Our target was a class II aldolase/adducin family protein from Bacillota, or possibly one domain of it.

Target sequence: MKDLQTLKEAYEGLEKEGYVIGELGAVTICTDGEVVGYPQAVGGCVSGEVMINMHSPYVLALSCLGEDLPCITNQMLSVIGGKVSYSKESGVNAMLVSNDGAVCYGKSIEEAVLCCKVLERAAMVYLTLAPFGDAKEVK

Starting minibinder: MSKKEAKKILVEAMKEALRKNGVKNIPENVDVDDDDDEDNDDIQELAILFVEHATLDEIVTFFRLAALALQ

The two are predicted to dock like this:
């Protein structure tokens, strides 16, 4: 379990890269009934996970459409684990939040941050493909 | 404008952005004349490259073109 300074540094890195906005996001760690977060802890954190609430531009835009994000890139398959929906799916390290971006998960801050990066890129690809028809899932 | 014409304009906008930004190995033979979905792999590869290499202005221009094409 990292101290609060470690959470603050992670959050500031995410903000610098545009994954969180001001104090509207969060990095939350839940360990054995204790919840720690920066700027504040957010509910729904499962013990043993790091959770990041993110509002990057394309993930936020996607969250307003009510559509699942199919698993359309190899990075998404390997890092996130599959299709991202509005429910937490078994084995999938991200979940869309209606009209409010997404939540990304990892066993460490580094894993959860990587999920944020992969998710935003996949959302950008998805939205870029919209005029052409349905995006194809990876095999 | 037809959907086929709109798709051609958007494909060319993506290719032009990639050329301007010095990207090599651009899928130049992307064909949107076919009504089948067989070209989606090539378009998807192009979109992945576009997202990775385009500037913000080029991405905004792409979506403005897409919005106009849907009117």
């Amino acid at each position: 379990m990292k101290d609060l300074q470690t959470l603050k540094e992670a959050y500031e890195g995410l903000e610098k890269e545009g994954y969180v906005i001001g104090e509207l996001g969060a990095v939350t760690i839940c360990t054995d009934g204790e919840v720690v977060g920066y700027p504040q802890a957010v509910g729904g954190c499962v013990s043993g996970e790091v959770m990041i609430n993110m509002h990057s531009p394309y993930v936020l835009a996607l969250s307003c459409l009510g559509e699942d994000l199919p698993c359309i890139t190899n990075q998404m398959l390997s890092v996130i684990g599959g299709k991202v929906s509005y429910s937490k799916e078994s084995g999938v390290n991200a979940m869309l939040v209606s009209n409010d971006g997404a939540v990304c998960y990892g066993k460490s801050i580094e894993e959860a941050v990587l999920c944020c990066k992969v998710l935003e890129r996949a959302a950008m690809v998805y939205l870029t493909l919209a005029p052409f028809g349905d995006a194809k899932e990876v095999k | 404008m037809s959907k086929k014409e709109a798709k051609k304009i958007l494909v060319e906008a993506m290719k032009e952005a990639l050329r301007k930004n010095g990207v090599k190995n651009i899928p130049e033979n992307v064909d949107v004349d076919d009504d089948d979905d067989e070209d989606n792999d090539d378009i998807q590869e192009l979109a992945i490259l576009f997202v990775e290499h385009a500037t913000l202005d080029e991405i905004v221009t792409f979506f403005r073109l897409a919005a106009l094409a849907l009117q």

Every structure here was computed, and every verdict on binding was drawn from those models rather than measured.

## Position 43

The interaction made by the p.Ile43Trp mutant was predicted to lose a great deal of strength against the parent sequence, meaning the best binder so far. Ile43, in the binder's second helix, had rested against target Phe132. With tryptophan there, the binder could no longer be placed reliably. Presumably the bulky indole did not fit where the smaller branched chain had, so we left it behind.

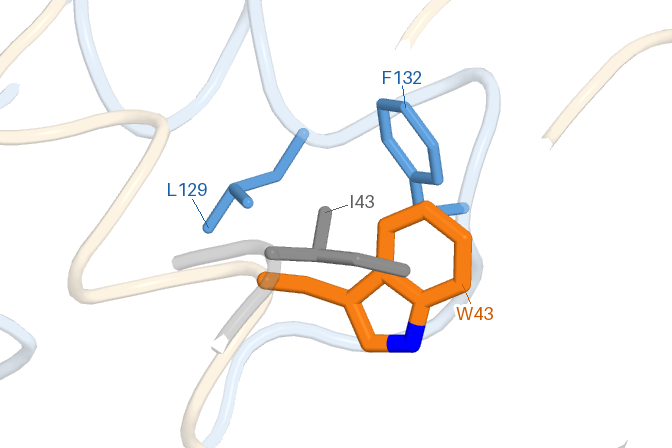
Close-up of p.Ile43Trp near target Leu129 and Phe132, with the old side chain in gray, the new one in orange and target residues in blue. Only one of the repeated predictions is pictured each time, with dashes for its possible hydrogen bonds; the text counts only contacts that most of the models share.

## Position 63

Against the target, p.Phe63Ser was predicted to perform on par with the parent sequence. In the binder's third helix, Phe63 had lain against target Tyr58, Leu127 and Thr128, whereas serine only grazed Tyr58. A hydrogen bond from the backbone of binder Asp37 to target Lys136 also disappeared. You might have expected a penalty, but the phenyl ring was apparently dispensable. With nothing gained, the parent stayed.

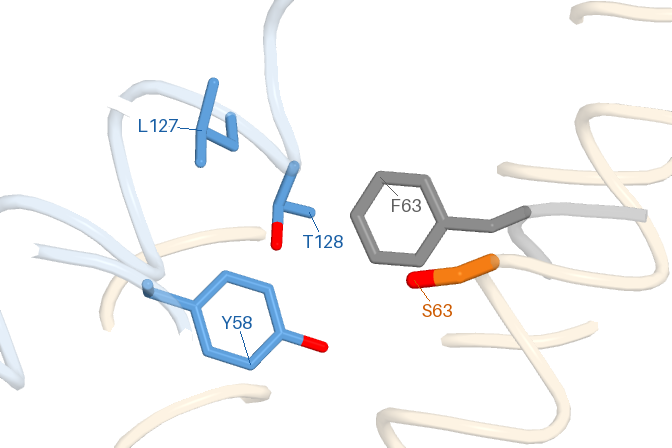
Close-up of p.Phe63Ser with target Tyr58, Leu127 and Thr128.

## Position 14

In the p.Met14Asn mutant, the modelled bond with the target was weaker than in the parent sequence. Met14 had reached from the binder's first helix to target Phe132, and without it no dependable binding arrangement emerged. A short polar amide was probably a poor substitute for a flexible, greasy chain beside an aromatic ring. We kept methionine.

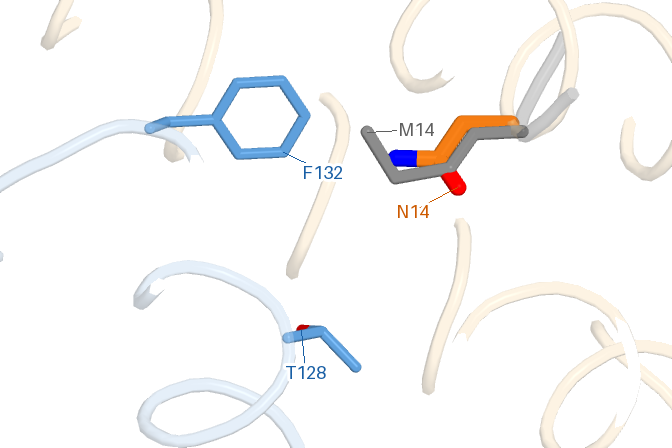
Close-up of p.Met14Asn with target Thr128 and Phe132.

## Position 66

Next to the parent sequence, p.Ala66Lys was predicted to bind far worse. Ala66, in the binder's third helix, had only brushed target Pro131, yet lysine left the placement of the binder uncertain. A light contact may still mark a tight space, with no room for a long, charged chain. Alanine stayed.

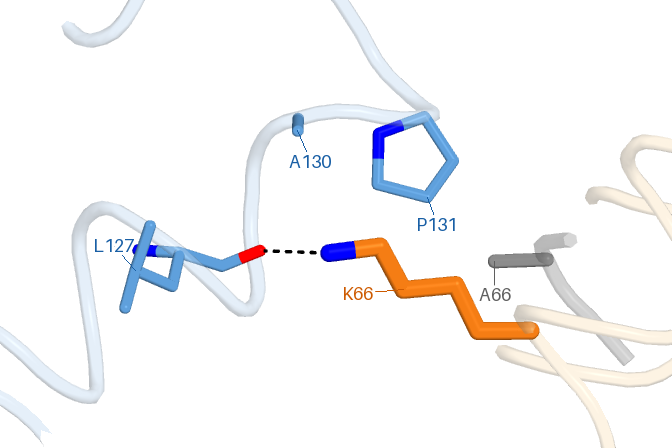
Close-up of p.Ala66Lys with target Leu127, Ala130 and Pro131.

## Position 10

The p.Leu10Lys mutant was expected to bind much less tightly than the parent sequence. Leu10, in the binder's first helix, had covered target Pro131 and Phe132, and the lysine version yielded no trustworthy complex. Neither of those target side chains could compensate a charge, so burying one against them was likely costly. We retained leucine.

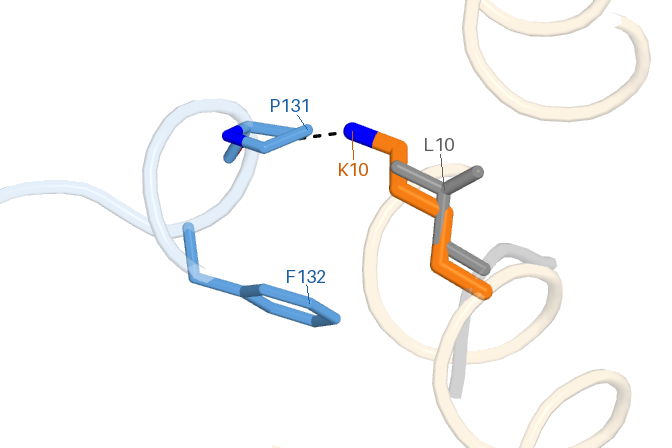
Close-up of p.Leu10Lys with target Pro131 and Phe132.

## Position 63 again

For p.Phe63His, predicted binding improved relative to the parent sequence. Histidine preserved phenylalanine's contacts with target Tyr58, Leu127 and Thr128 and added a hydrogen bond to Thr128, although the backbone bond from binder Asp37 to target Lys136 was lost.

Recall that serine, though polar, had not reached that threonine. Histidine's advantage plausibly came from being both a ring that filled the site and a hydrogen-bonding partner. This mutant became the parent sequence.

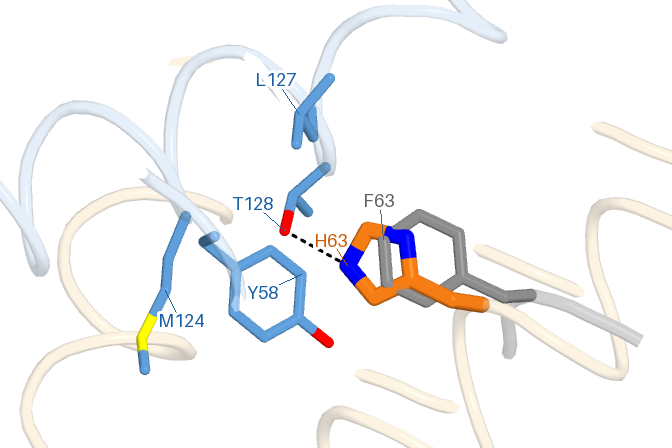
Close-up of p.Phe63His with target Tyr58, Met124, Leu127 and Thr128.

## Positions 40 and 41

The interaction made by p.Asn40Ile + p.Asp41Glu gained predicted strength over the parent sequence. Both mutations lay in the binder's second helix. Asn40 had merely skimmed target Phe132 and Asp134, while isoleucine settled against Phe132 and Gly133. Glu41 stayed in contact with target Lys136 but lacked the salt bridge that Asp41 had made. Further along, binder Gln44 picked up target Ala135, and binder Ala47 met target Thr128.

Better nonpolar packing may have outweighed the lost salt bridge, but the mutations arrived together, so we could not divide the credit. Both were carried forward.

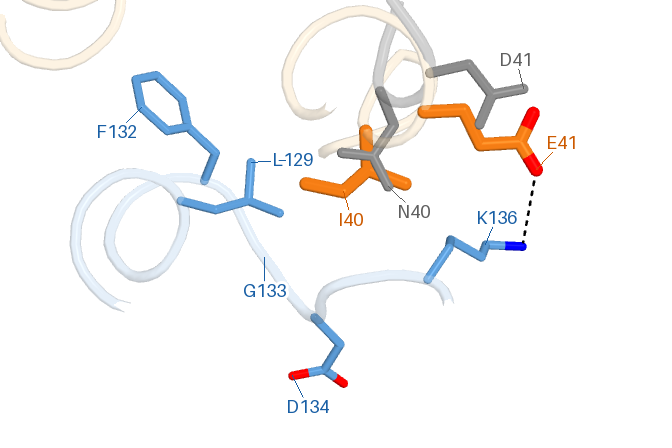
Close-up of p.Asn40Ile + p.Asp41Glu with target Leu129, Phe132, Gly133, Asp134 and Lys136.

## Position 70

Against the target, p.Leu70Phe performed about as well as the parent sequence in the predictions. Near the end of the binder's third helix, leucine and phenylalanine each leaned on target Pro131. The ring found no new partner, and either hydrophobic side chain seemed adequate. Leucine remained.

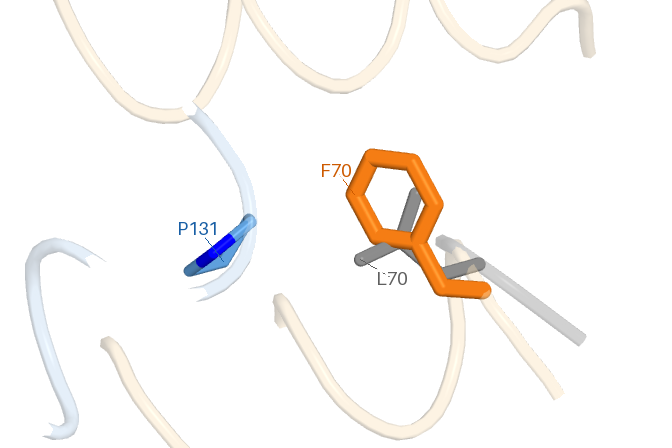
Close-up of p.Leu70Phe with target Pro131.

## Positions 44 and 59

In p.Gln44Met + p.Ile59Val, the computed bond with the target was far weaker than in the parent sequence. From the binder's second helix, Gln44 had hydrogen-bonded to the target backbone at Ile72 and Lys136. Methionine still touched target Leu129, Ala135 and Lys136 but, having no amide, gave up those bonds. In the third helix, Val59 kept isoleucine's contact with target Tyr58 and added Met124. Meanwhile, binder Ile48 lost target Thr73, and binder Val51 lost target Arg121.

The missing hydrogen bonds were the natural suspect, though neither mutation was tested alone. We took neither forward.

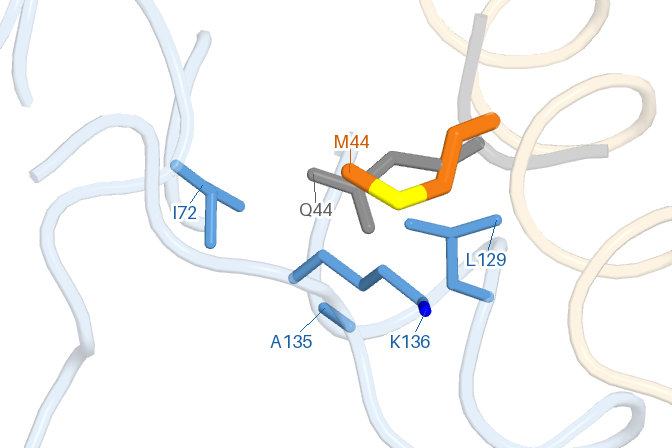
Close-up of p.Gln44Met with target Ile72, Leu129, Ala135 and Lys136.

## Position 62

Next to the parent sequence, p.Phe62Tyr was predicted to bind better. Phe62, in the binder's third helix, had sat against target Thr128. Tyrosine held that contact and also formed a hydrogen bond to the threonine's backbone. As at position 63, the gain seemed to come from keeping a ring while adding a polar group within reach of a partner. Tyr62 joined the parent sequence.

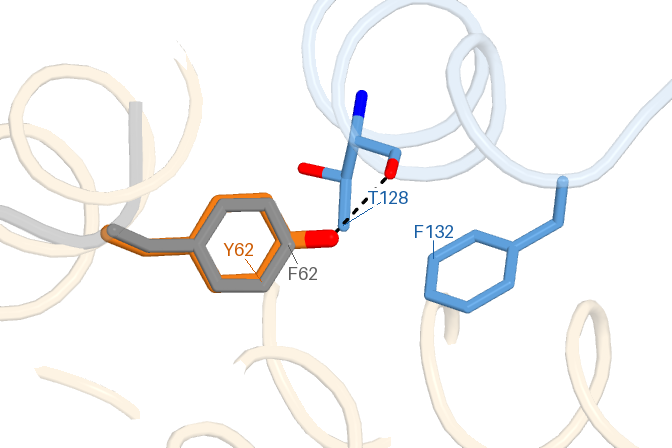
Close-up of p.Phe62Tyr with target Thr128 and Phe132.

## Position 20

The p.Lys20Arg mutant was expected to bind as well as the parent sequence. Neither side chain, at this spot in the binder's first helix, engaged the target consistently. Exchanging one positive charge for another away from the interface gave us no reason to replace lysine.

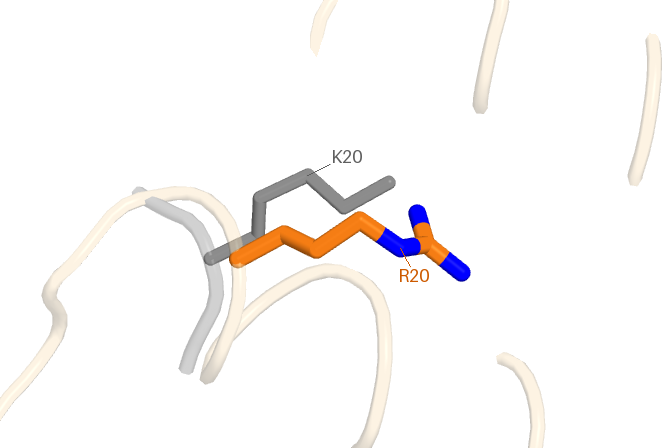
Close-up of p.Lys20Arg, with no target residue near enough to draw.

## Position 37

For p.Asp37Gly, predicted binding was essentially unchanged relative to the parent sequence. By now Asp37, in a binder loop, had no lasting contact with the target, and glycine made none either. Removing the charge and loosening the backbone appeared to matter little, and aspartate stayed.

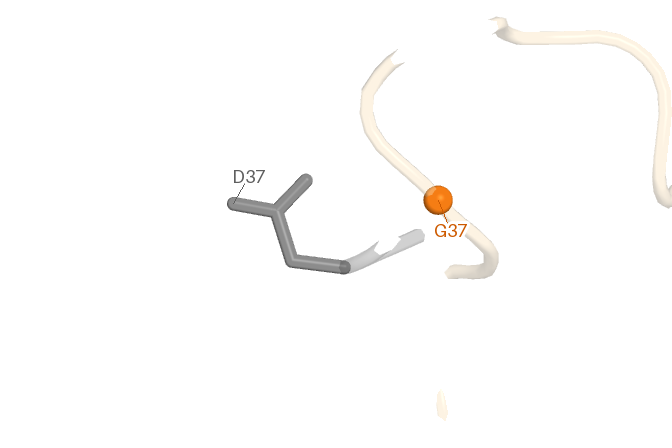
Close-up of p.Asp37Gly, with no target residue near enough to draw.

## Positions 7 and 37

The interaction made by p.Lys7Tyr + p.Asp37Gly lost predicted strength against the parent sequence. Lys7, in the binder's first helix, had lain alongside target Phe132. Tyrosine kept that contact, reached target Pro131 and hydrogen-bonded to its backbone, while position 37 remained out of contact.

Those richer contacts did not explain the decline. Since Gly37 alone had been neutral, suspicion fell on the tyrosine or on the combination. Neither mutation was kept.

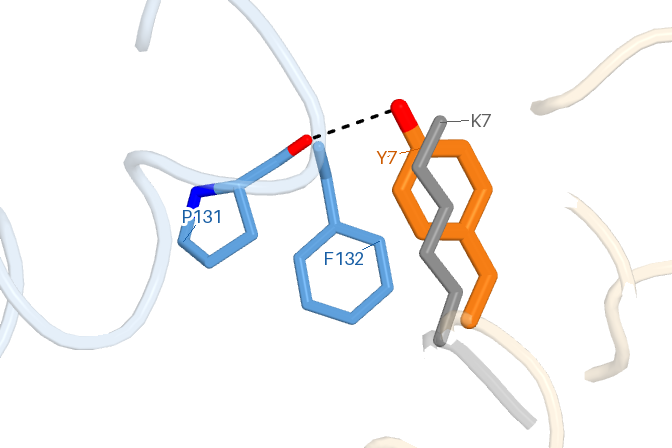
Close-up of p.Lys7Tyr with target Pro131 and Phe132.

## Position 6

Against the target, p.Ala6Lys was predicted to perform worse than the parent sequence. Neither alanine nor lysine at this first-helix position held any contact with the target, but binder Leu70 lost its hold on target Pro131. The effect may have been indirect, perhaps through the way the binder's helices sat together. We stayed with alanine.

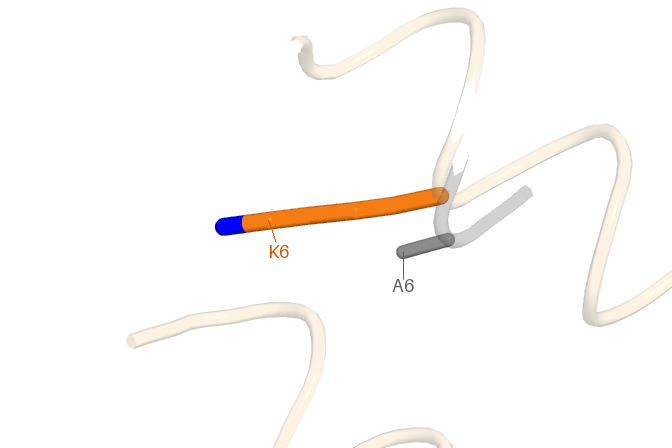
Close-up of p.Ala6Lys, with no target residue near enough to draw.

## Position 40

In the p.Ile40Ala mutant, the modelled bond with the target was weaker than in the parent sequence. Binder Ile40 had by then spanned target Leu129, Phe132, Gly133 and Lys136, and alanine retained only Lys136. Binder Glu41, Ile43 and Val51 also parted from target Lys136, Leu129 and Arg121, respectively.

Here position 40 changed on its own, and the result suggested that its hydrophobic bulk helped seat the whole second helix. Isoleucine remained.

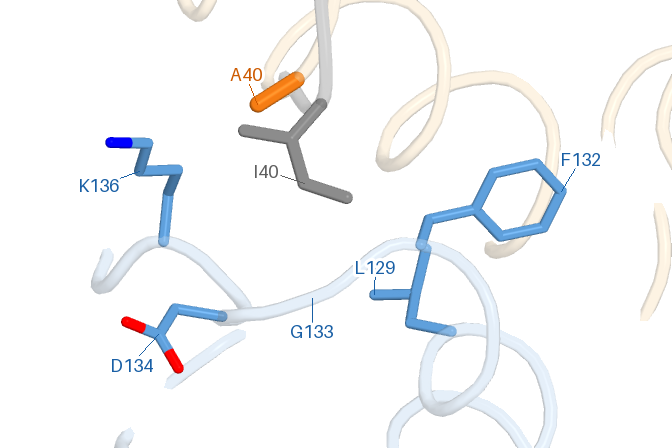
Close-up of p.Ile40Ala with target Leu129, Phe132, Gly133, Asp134 and Lys136.

## Positions 6 and 53

Next to the parent sequence, p.Ala6Lys + p.His53Asn bound worse in the predictions. Neither position 6 nor position 53, in the binder's second helix, touched the target consistently before or after, so contacts offered no explanation. Lys6 had already been unfavorable alone and may have accounted for the loss. We discarded both mutations.

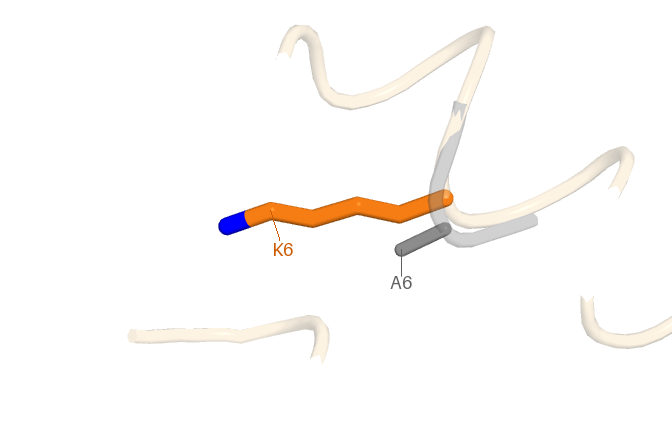
Close-up of p.Ala6Lys from the double mutant, with no target residue near enough to draw.

## Positions 7 and 60

The p.Lys7Tyr + p.Val60Ala mutant was expected to bind about as well as the parent sequence. Binder Tyr7 again lay against target Pro131 and Phe132 and hydrogen-bonded to the proline's backbone. In the binder's third helix, alanine, like valine before it, only grazed target Tyr58. Tyrosine's extra contacts had thus brought no net gain in either pairing, and the parent stood.

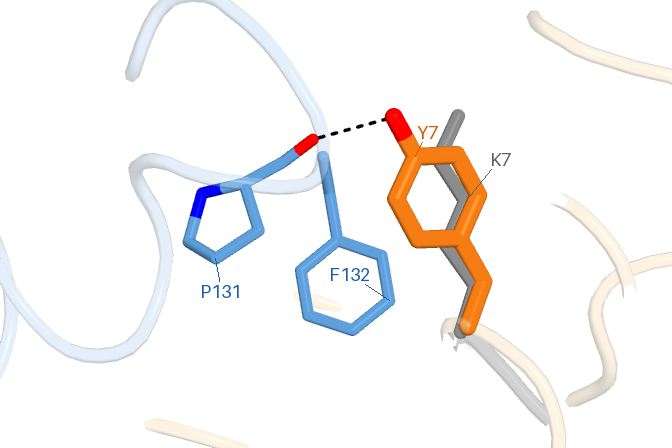
Close-up of p.Lys7Tyr from the mutant also carrying p.Val60Ala, with target Pro131 and Phe132.

## What the predictions favored

The best design carried p.Asn40Ile + p.Asp41Glu + p.Phe62Tyr + p.Phe63His. Its interface was modelled with confidence, and it was predicted to bind far better than the starting minibinder.

Final sequence: MSKKEAKKILVEAMKEALRKNGVKNIPENVDVDDDDDEDIEDIQELAILFVEHATLDEIVTYHRLAALALQ

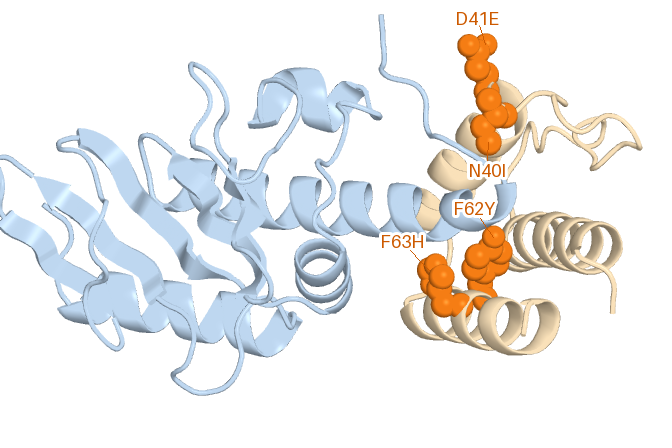
The whole final complex, with the target in pale blue, the binder in pale orange and side chains that differ from the start as orange spheres.

So what did this target want? Around its Pro131 and Phe132, the predictions favored hydrophobic side chains of moderate size: binder Leu10, Met14, Ile40 and Ile43, supported by Val11 and Leu70. At target Thr128, they favored rings that could also hydrogen-bond, binder Tyr62 and His63. They supported, less conclusively, keeping the amide of binder Gln44 for the target backbone at Ile72 and Lys136. Binder Ala47, Ile48, Phe50 and Val51 continued the nonpolar face toward target Met124 and Val125, though none was varied.

The predictions argued against lysine at binder positions 6, 10 and 66, asparagine at 14, tryptophan at 43 and alanine at 40. Overall, they favored a closely fitted nonpolar surface, with hydrogen bonds added where the existing packing could be preserved.